User: What surface does this antibody Fv cover on SRP19, a signal recognition particle subunit from a Thermoplasmata archaeon?

The target sequence is MPDHLYVYPTYLERGASRQDGRRIPATLALENASHEEIEAAARRLGFTATDEPNKQYPRTAFDSAGRVKIQKPPSMPKTRVLRALAEEIRRGRGRSGKP

The starting binder is VH: QVQLQESGPGLVKPSETLSLTCTVSGGSISDYPSSWIRQPPGKGLEWIGYIHSSRFTIYNPSLRSRVTISVDTSKNQFSLKLSSVTAADTAVYYCARADLYDRGSPSRRLIWGQGTMVTVSS VL: DIQMTQSPSSLSASVGDRVTITCQASQDISNYFNWYQQKPGKAPKLLIYDAKKLETGVPSRFSGSGSGTDFTFTISSLQPEDIATYYCQQGYYSRYTFGLGTKVDIK

In silico complex, binder last:
Amino acid sequence: MPDHLYVYPTYLERGASRQDGRRIPATLALENASHEEIEAAARRLGFTATDEPNKQYPRTAFDSAGRVKIQKPPSMPKTRVLRALAEEIRRGRGRSGKP
Amino acid sequence: QVQLQESGPGLVKPSETLSLTCTVSGGSISDYPSSWIRQPPGKGLEWIGYIHSSRFTIYNPSLRSRVTISVDTSKNQFSLKLSSVTAADTAVYYCARADLYDRGSPSRRLIWGQGTMVTVSS
Amino acid sequence: DIQMTQSPSSLSASVGDRVTITCQASQDISNYFNWYQQKPGKAPKLLIYDAKKLETGVPSRFSGSGSGTDFTFTISSLQPEDIATYYCQQGYYSRYTFGLGTKVDIK
């Protein structure tokens, strides 16, 4: 089976507790991360990524926030990918102020 | 029109460290990962690894113990160090990076430098 | 890692012949798959991406097909300028791998 990771915005959300689904430390987490930002960051980091905008995180199934399917090497820890995504999204937000 | 140019010594002695630099023009190395690929004379292509400007790296497992790829964003350059070289490391070394703009393409397409020959000889 | 088994290692054909090269991946890689042409002393040149899409400026005699594990590259009518080595490449994982290449010569 190919190894892949589904990434939901909740995994990276500063306003979510770990019990609510956050998978990275709050100090690295983001406010209102979107599935579009996750897909763009994954591609910039060199991953093959597929956006799935109509998928829901199981614990918050009432709110549709999408997810991104990311192909990763089987030996690469999931947390390494999640931290890299959060850092890359933050870097992209830091470029705001153009046009 | 991103362009890549390899530079560094063409001759390296056995047991020493091979060191190459790739200079990127027409685009920022911060946009997409930067890769090294090599080709021994008369043989096929071997991917060495890549680096993202955040220093996120992925290396070929067969070379991982000897490879360091680094980036200098201020110079728009990335580099390769391969330690403890032998004659088996003689090859043309290419730098490459992902093609910027095919979001409809799920595969990673590469833009290649011209290549530089490195010979490992006493 | 994903191994790419490319066949044949070399071939010779006449101008105008149909040429077929195959590549098999060690696991399902969907269409994350490319074909390159390399002439002596030059860097590889992308011909086909996503298994079957022609890169801009590539002649229509080149084509690709397949998905999953079995991929085929075809030159419908071999021309003298097509003398080169052809490589397949997977991009499914970030750890890219290449086939060993197929050297194409004219008889």

Advisor: It covers parts of two helices and the neighbouring loops and strands, where hydrophobic side chains lie among arginines. All structures and outcomes here are computed predictions, not measurements. Binder residues carry H: or L: for the heavy or light chain, numbered sequentially along each, and target residues have no prefix. Each variant is compared with the reference, the best design so far.

User: What does H:Ser105Gly do?

Advisor: It is predicted to be neutral, so the reference stays. Serine and glycine both just graze Arg43 from CDR-H3, suggesting that the hydroxyl contributes little.

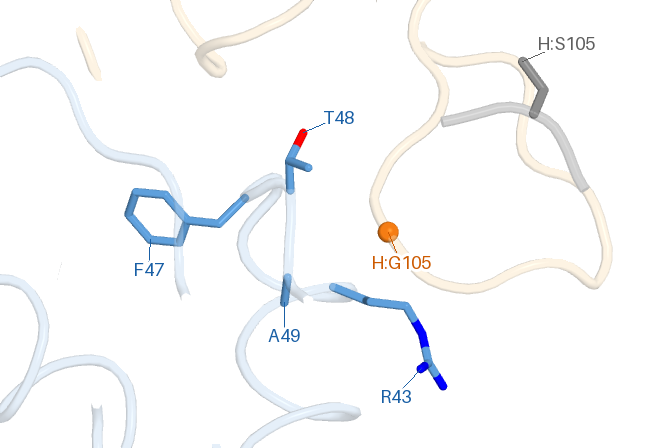
H:Ser105Gly near Arg43, Phe47 and Thr48, with the old binder overlaid on the new pose, the old side chain gray, the new orange and target residues blue. Here and below, any dashes link polar atoms that lie close in one sampled model; only those that persist from model to model count as bonds in the text.

User: And L:Ser94Gly?

Advisor: The modelled interaction gets stronger, making this the reference. In CDR-L3, serine's hydrogen bond to the Gly46 backbone gives way to a faint touch. L:Gly91 also loses its bond to Thr48, while H:His52 gains contact with Glu88. Glycine may let the loop settle more comfortably, but the contacts do not clearly explain the gain.

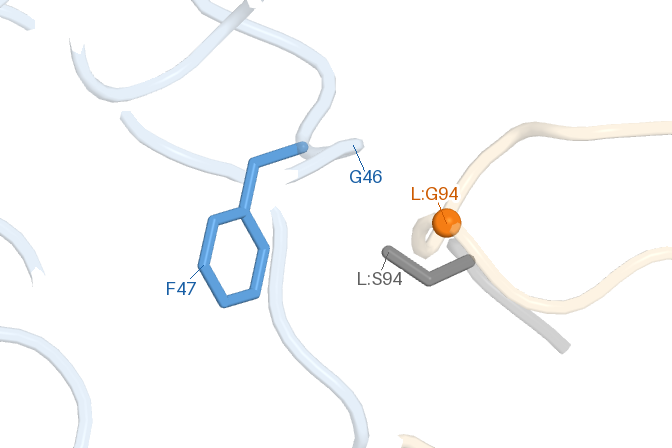
L:Ser94Gly beside Gly46 and Phe47.

User: What about H:Arg55Gly, H:Ala98Gly and H:Asp99Glu together?

Advisor: The combination underperforms in silico and is dropped. None of these positions steadily touches the target before or after, yet H:His52 loses Glu88 and L:Tyr92 loses its backbone bond to Thr48. The glycines might loosen CDR-H2 and CDR-H3, though no single mutation can be blamed.

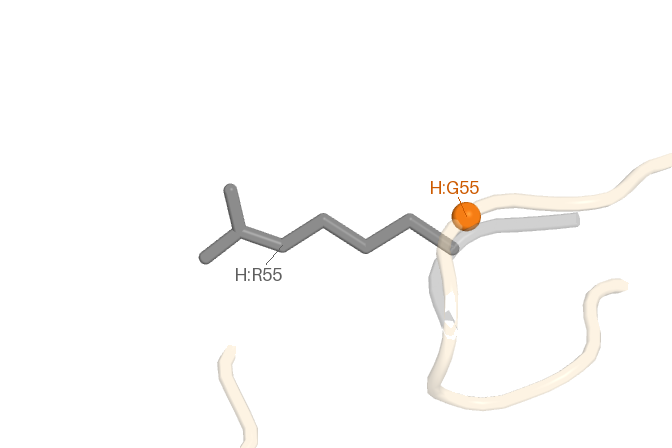
H:Arg55Gly, with no target residue close enough to draw.

User: How does H:Asp31Glu fare?

Advisor: It is predicted to be deleterious and is not kept. Either acid only brushes Arg44 from CDR-H1. H:Leu100 loses its packing on Arg43, but why the longer side chain causes that is unclear.

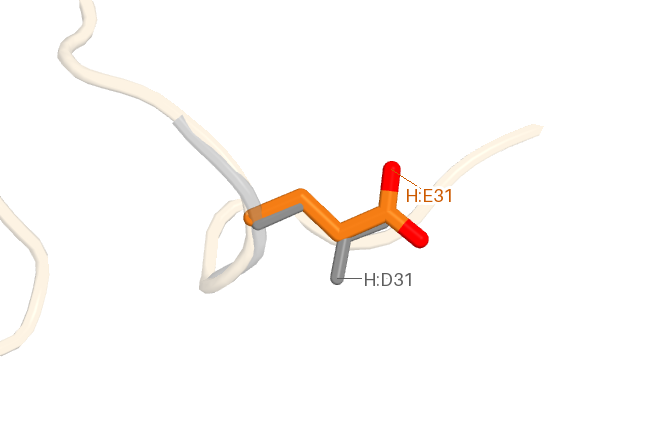
H:Asp31Glu, with no target residue within drawing range.

User: What happens with L:Tyr93Phe?

Advisor: The modelled interaction weakens, so tyrosine stays. It lies along Gln71, Lys72, Pro73 and Pro74, whereas phenylalanine keeps only Gln71. Neighbouring L:Tyr92 also loses its hydrogen bond to Gln71. The ring may sit differently in this setting, and packing gained elsewhere apparently does not compensate.

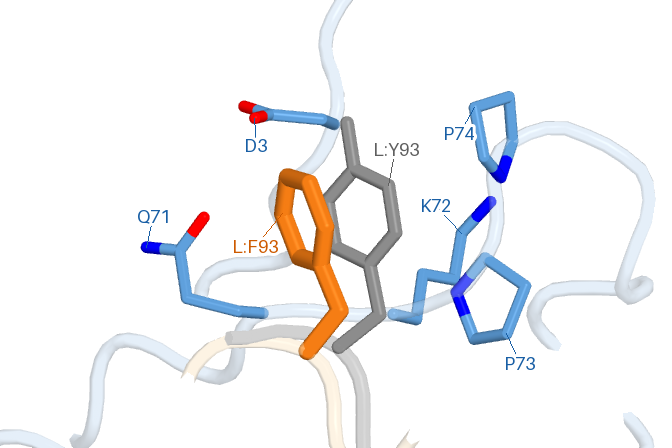
L:Tyr93Phe with Asp3 and Gln71 through Pro74.

User: And H:Phe56Arg?

Advisor: This variant underperforms badly in silico and is discarded. The CDR-H2 phenylalanine nestles among Leu45, Phe47, Met76, Arg80 and Ala84. Arginine yields no reliable pose, so its contacts are unknown, but a positive charge probably suits this largely hydrophobic patch poorly.

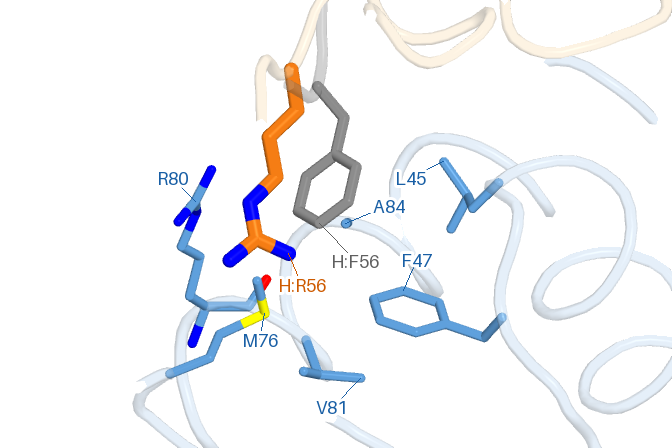
H:Phe56Arg overlaid on the earlier pose, among Leu45, Phe47, Met76, Arg80, Val81 and Ala84.

User: What does L:Tyr92Thr change?

Advisor: Predicted binding gets weaker, and the reference holds. Tyrosine packs against and hydrogen-bonds to Gln71, while its backbone bonds to Thr48. Threonine retains just a glancing contact with Gln71, probably because it lacks the ring's reach.

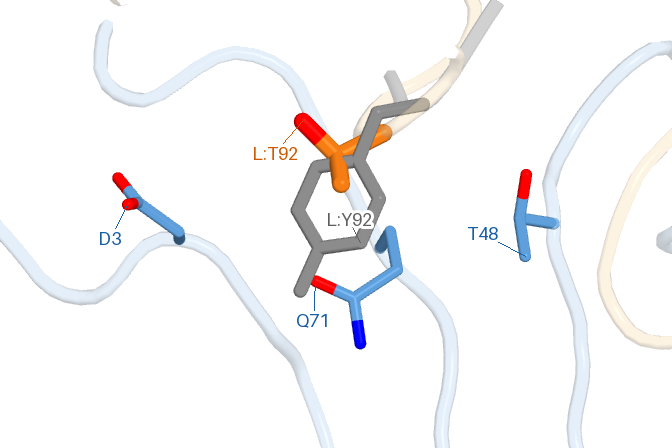
L:Tyr92Thr near Asp3, Thr48 and Gln71.

User: How about H:Pro33Leu?

Advisor: It is predicted to be beneficial and becomes the reference. Proline rests on Arg44, whereas leucine reaches from CDR-H1 to Leu45, a natural hydrophobic partner. H:Asp31 gains a salt bridge to Arg95, and H:Tyr101 packs on Arg44 and Arg95. This rearrangement seems to outweigh the losses, which include the bond from H:His52 to the Arg44 backbone.

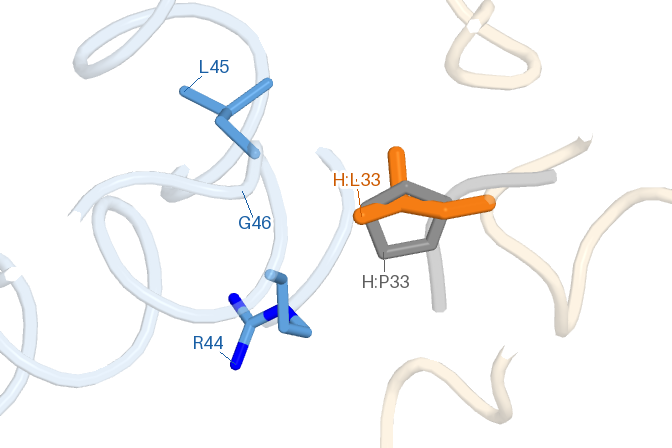
H:Pro33Leu beside Arg44, Leu45 and Gly46.

User: What comes of H:Pro106Arg?

Advisor: The modelled interaction is about unchanged, so proline remains. It skims Arg43 from CDR-H3, and arginine finds no steady partner. H:Tyr101 picks up a hydrogen bond to Arg91 without evident benefit.

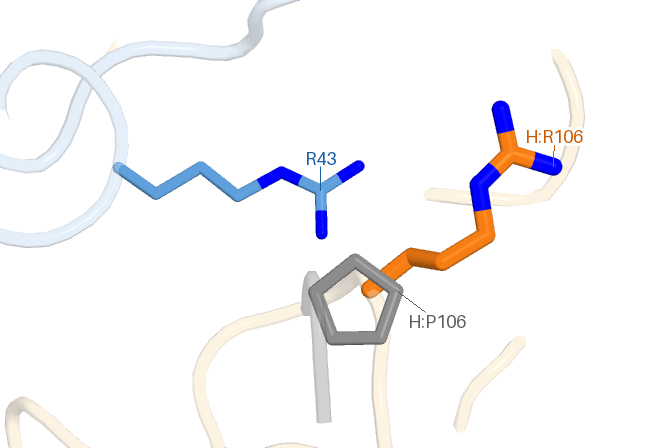
H:Pro106Arg near Arg43.

User: And H:Tyr50Trp?

Advisor: It underperforms in silico and is set aside. The CDR-H2 tyrosine hydrogen-bonds to the Leu45 backbone and lies against Leu45 and Gly46. Tryptophan makes no lasting contact, plausibly because its bulkier ring cannot reproduce that fit.

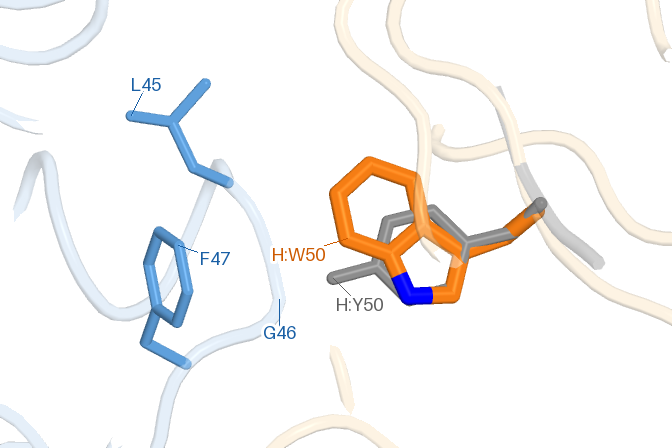
H:Tyr50Trp next to Leu45, Gly46 and Phe47.

User: What does H:Phe56Gln do?

Advisor: It is predicted to be strongly deleterious, so phenylalanine stays. Glutamine bonds to the Leu45 backbone but gives up the ring's packing, and H:Thr57 loses its backbone bond to Arg80. Since arginine also fares poorly, the patch appears to need a large nonpolar side chain.

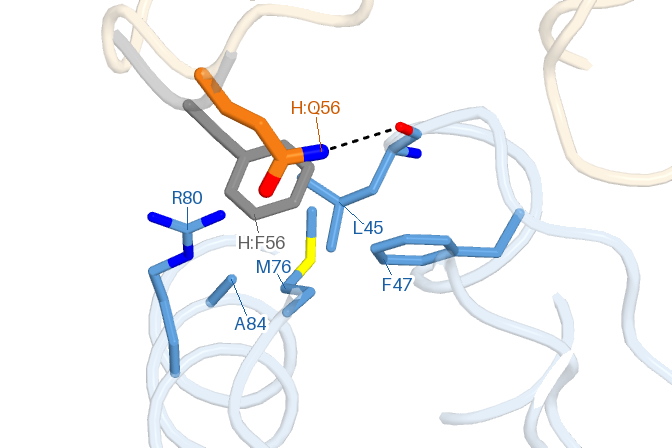
H:Phe56Gln among Leu45, Phe47, Met76, Arg80 and Ala84.

User: What about H:Ser30Glu, H:Thr57Gln and H:Tyr101Asp together?

Advisor: The modelled interaction gets weaker, and none is kept. H:Glu30 turns a faint contact with Arg91 into a salt bridge, and H:Gln57 preserves the backbone bond to Arg80. H:Asp101 pairs with Arg43 but gives up tyrosine's packing on Arg44 and Arg95. Elsewhere, H:Asp31 pairs with Arg91 but nears the like-charged Glu88, and H:Phe56 loses Arg80. Repulsion and lost packing may outweigh the salt bridges, though the mutations cannot be judged separately.

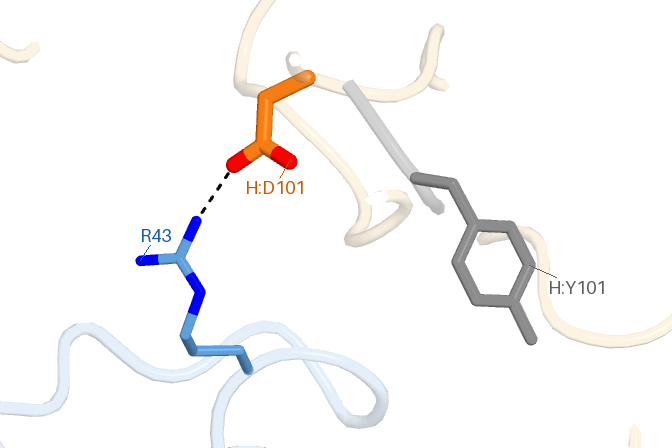
H:Tyr101Asp near Arg43, with the old binder overlaid on the new pose.

User: And H:Ile58Val, H:Gly104Thr and L:Arg95Thr?

Advisor: This variant outperforms in silico, and the reference takes all three. H:Val58 only grazes Pro73 and Met76, where isoleucine packs on Phe47 and Met76. L:Thr95 touches Pro73 more lightly than arginine does, and H:Thr104, like glycine, has no steady contact. L:Gln27 gains packing on Pro2. Removing a positive charge near a basic surface might help, but the contacts neither explain the gain nor single out a mutation.

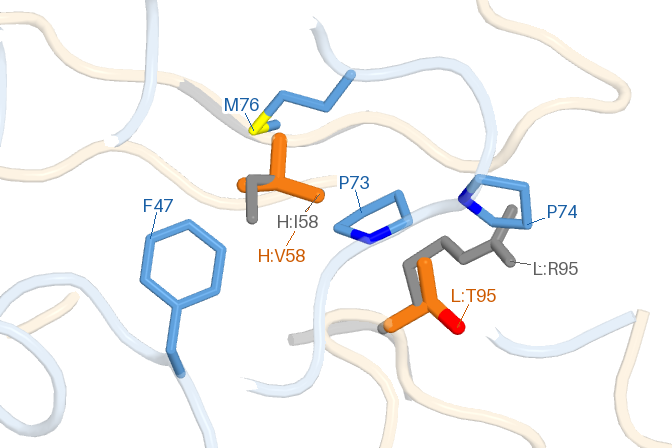
H:Ile58Val and L:Arg95Thr with Phe47, Pro73, Pro74 and Met76.

User: How does L:Tyr93Thr compare?

Advisor: It is predicted to be neutral and is not adopted. Tyrosine now rests on Pro2 and Gln71. Threonine keeps Pro2, while L:Thr95 packs on Pro73, so a ring seems dispensable in this setting.

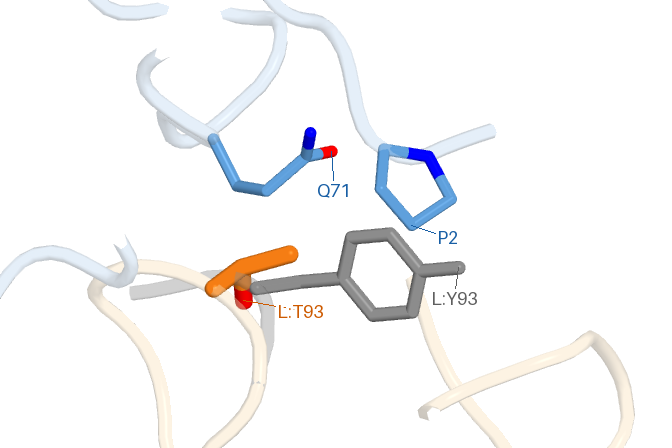
L:Tyr93Thr beside Pro2 and Gln71.

User: What about H:Leu100Phe, H:Tyr101Phe and L:Tyr93Phe together?

Advisor: They perform about as well as the reference in silico, so it stands. H:Phe100 keeps leucine's packing on Arg44. H:Phe101 leaves Arg44 and Arg95 and only skims Arg43, while L:Phe93 trades packing on Pro2 and Gln71 for light contact with Gln71 through Pro73. A salt bridge gained between H:Arg103 and Glu39 may offset these losses and that of the H:Asp31 bridge to Arg95.

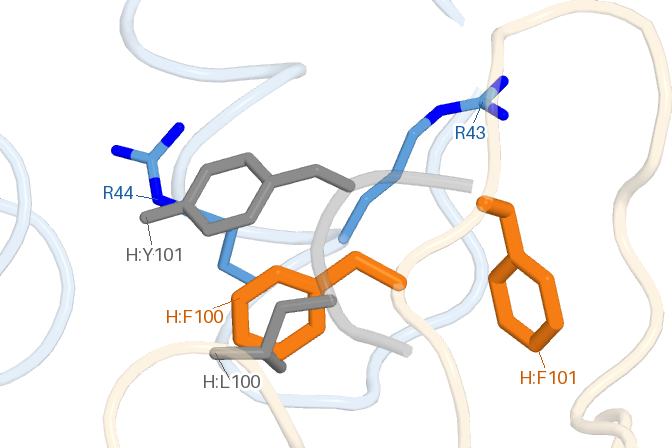
H:Tyr101Phe and H:Leu100Phe near Arg43 and Arg44, with the old binder overlaid on the new pose.

User: And H:Tyr50Glu?

Advisor: It is predicted to be deleterious, so tyrosine is retained. Glutamate hardly reaches Leu45 and Gly46, and the backbone hydrogen bond disappears. A carboxylate cannot donate to a backbone carbonyl and offers no ring for packing. Together with the tryptophan result, this suggests that both tyrosine's shape and its hydroxyl matter.

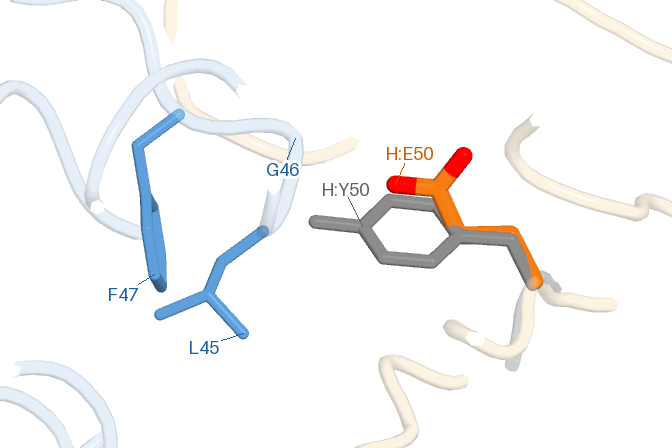
H:Tyr50Glu next to Leu45, Gly46 and Phe47.

User: What does H:Ser105Gly do on the current reference?

Advisor: The prediction is again neutral, and serine stays. Neither residue steadily contacts the target, and the gains and losses elsewhere seem to balance.

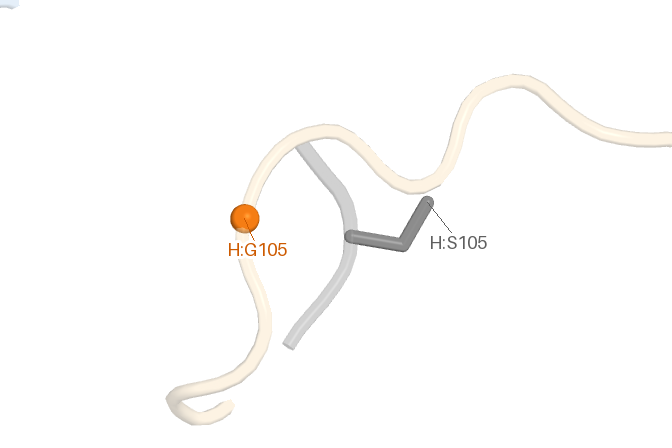
H:Ser105Gly, with no target residue near enough to show.

User: Which design is best overall, and what does this target want?

Advisor: The best carries H:Pro33Leu, H:Ile58Val, H:Gly104Thr, L:Ser94Gly and L:Arg95Thr. It far outperforms the start in silico, with a confidently modelled interface.

Its sequence is VH: QVQLQESGPGLVKPSETLSLTCTVSGGSISDYLSSWIRQPPGKGLEWIGYIHSSRFTVYNPSLRSRVTISVDTSKNQFSLKLSSVTAADTAVYYCARADLYDRTSPSRRLIWGQGTMVTVSS VL: DIQMTQSPSSLSASVGDRVTITCQASQDISNYFNWYQQKPGKAPKLLIYDAKKLETGVPSRFSGSGSGTDFTFTISSLQPEDIATYYCQQGYYGTYTFGLGTKVDIK

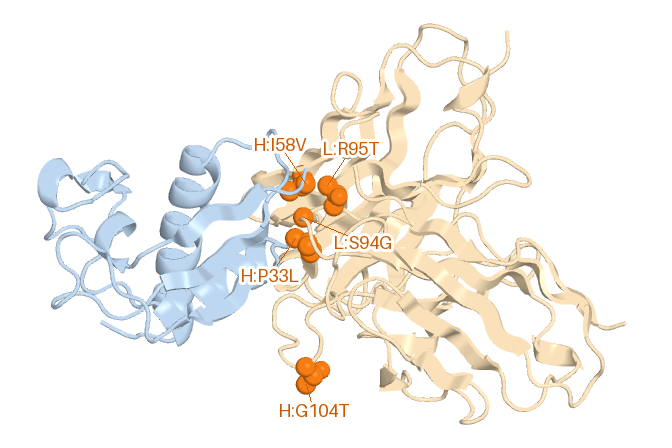
The whole final complex, with the target pale blue, the binder pale orange and side chains that differ from the start as orange spheres.

The predictions favor a large hydrophobic ring at H:56, set among Leu45, Phe47, Met76, Arg80 and Ala84. They favor tyrosine at H:50 to pack on Leu45 and Gly46 and bond to the backbone, and tyrosine at L:92 to span Thr48 and Gln71. Around this core, H:His52 bonds to Glu88 and Arg91, H:Thr57 bonds to Arg80, H:Asp31 pairs with Arg95, and H:Leu100 and H:Tyr101 rest on Arg44.

Leucine at H:33 and glycine at L:94 are preferred, perhaps for how they position their neighbours, since neither ends with a firm contact. H:105 and H:106 tolerate the changes tried, while the preference at L:93 appears to depend on context. The predictions argue against polar or charged side chains at H:56, tryptophan or glutamate at H:50, a short side chain at L:92, and assuming that extra salt bridges to the target's arginines will make up for lost packing.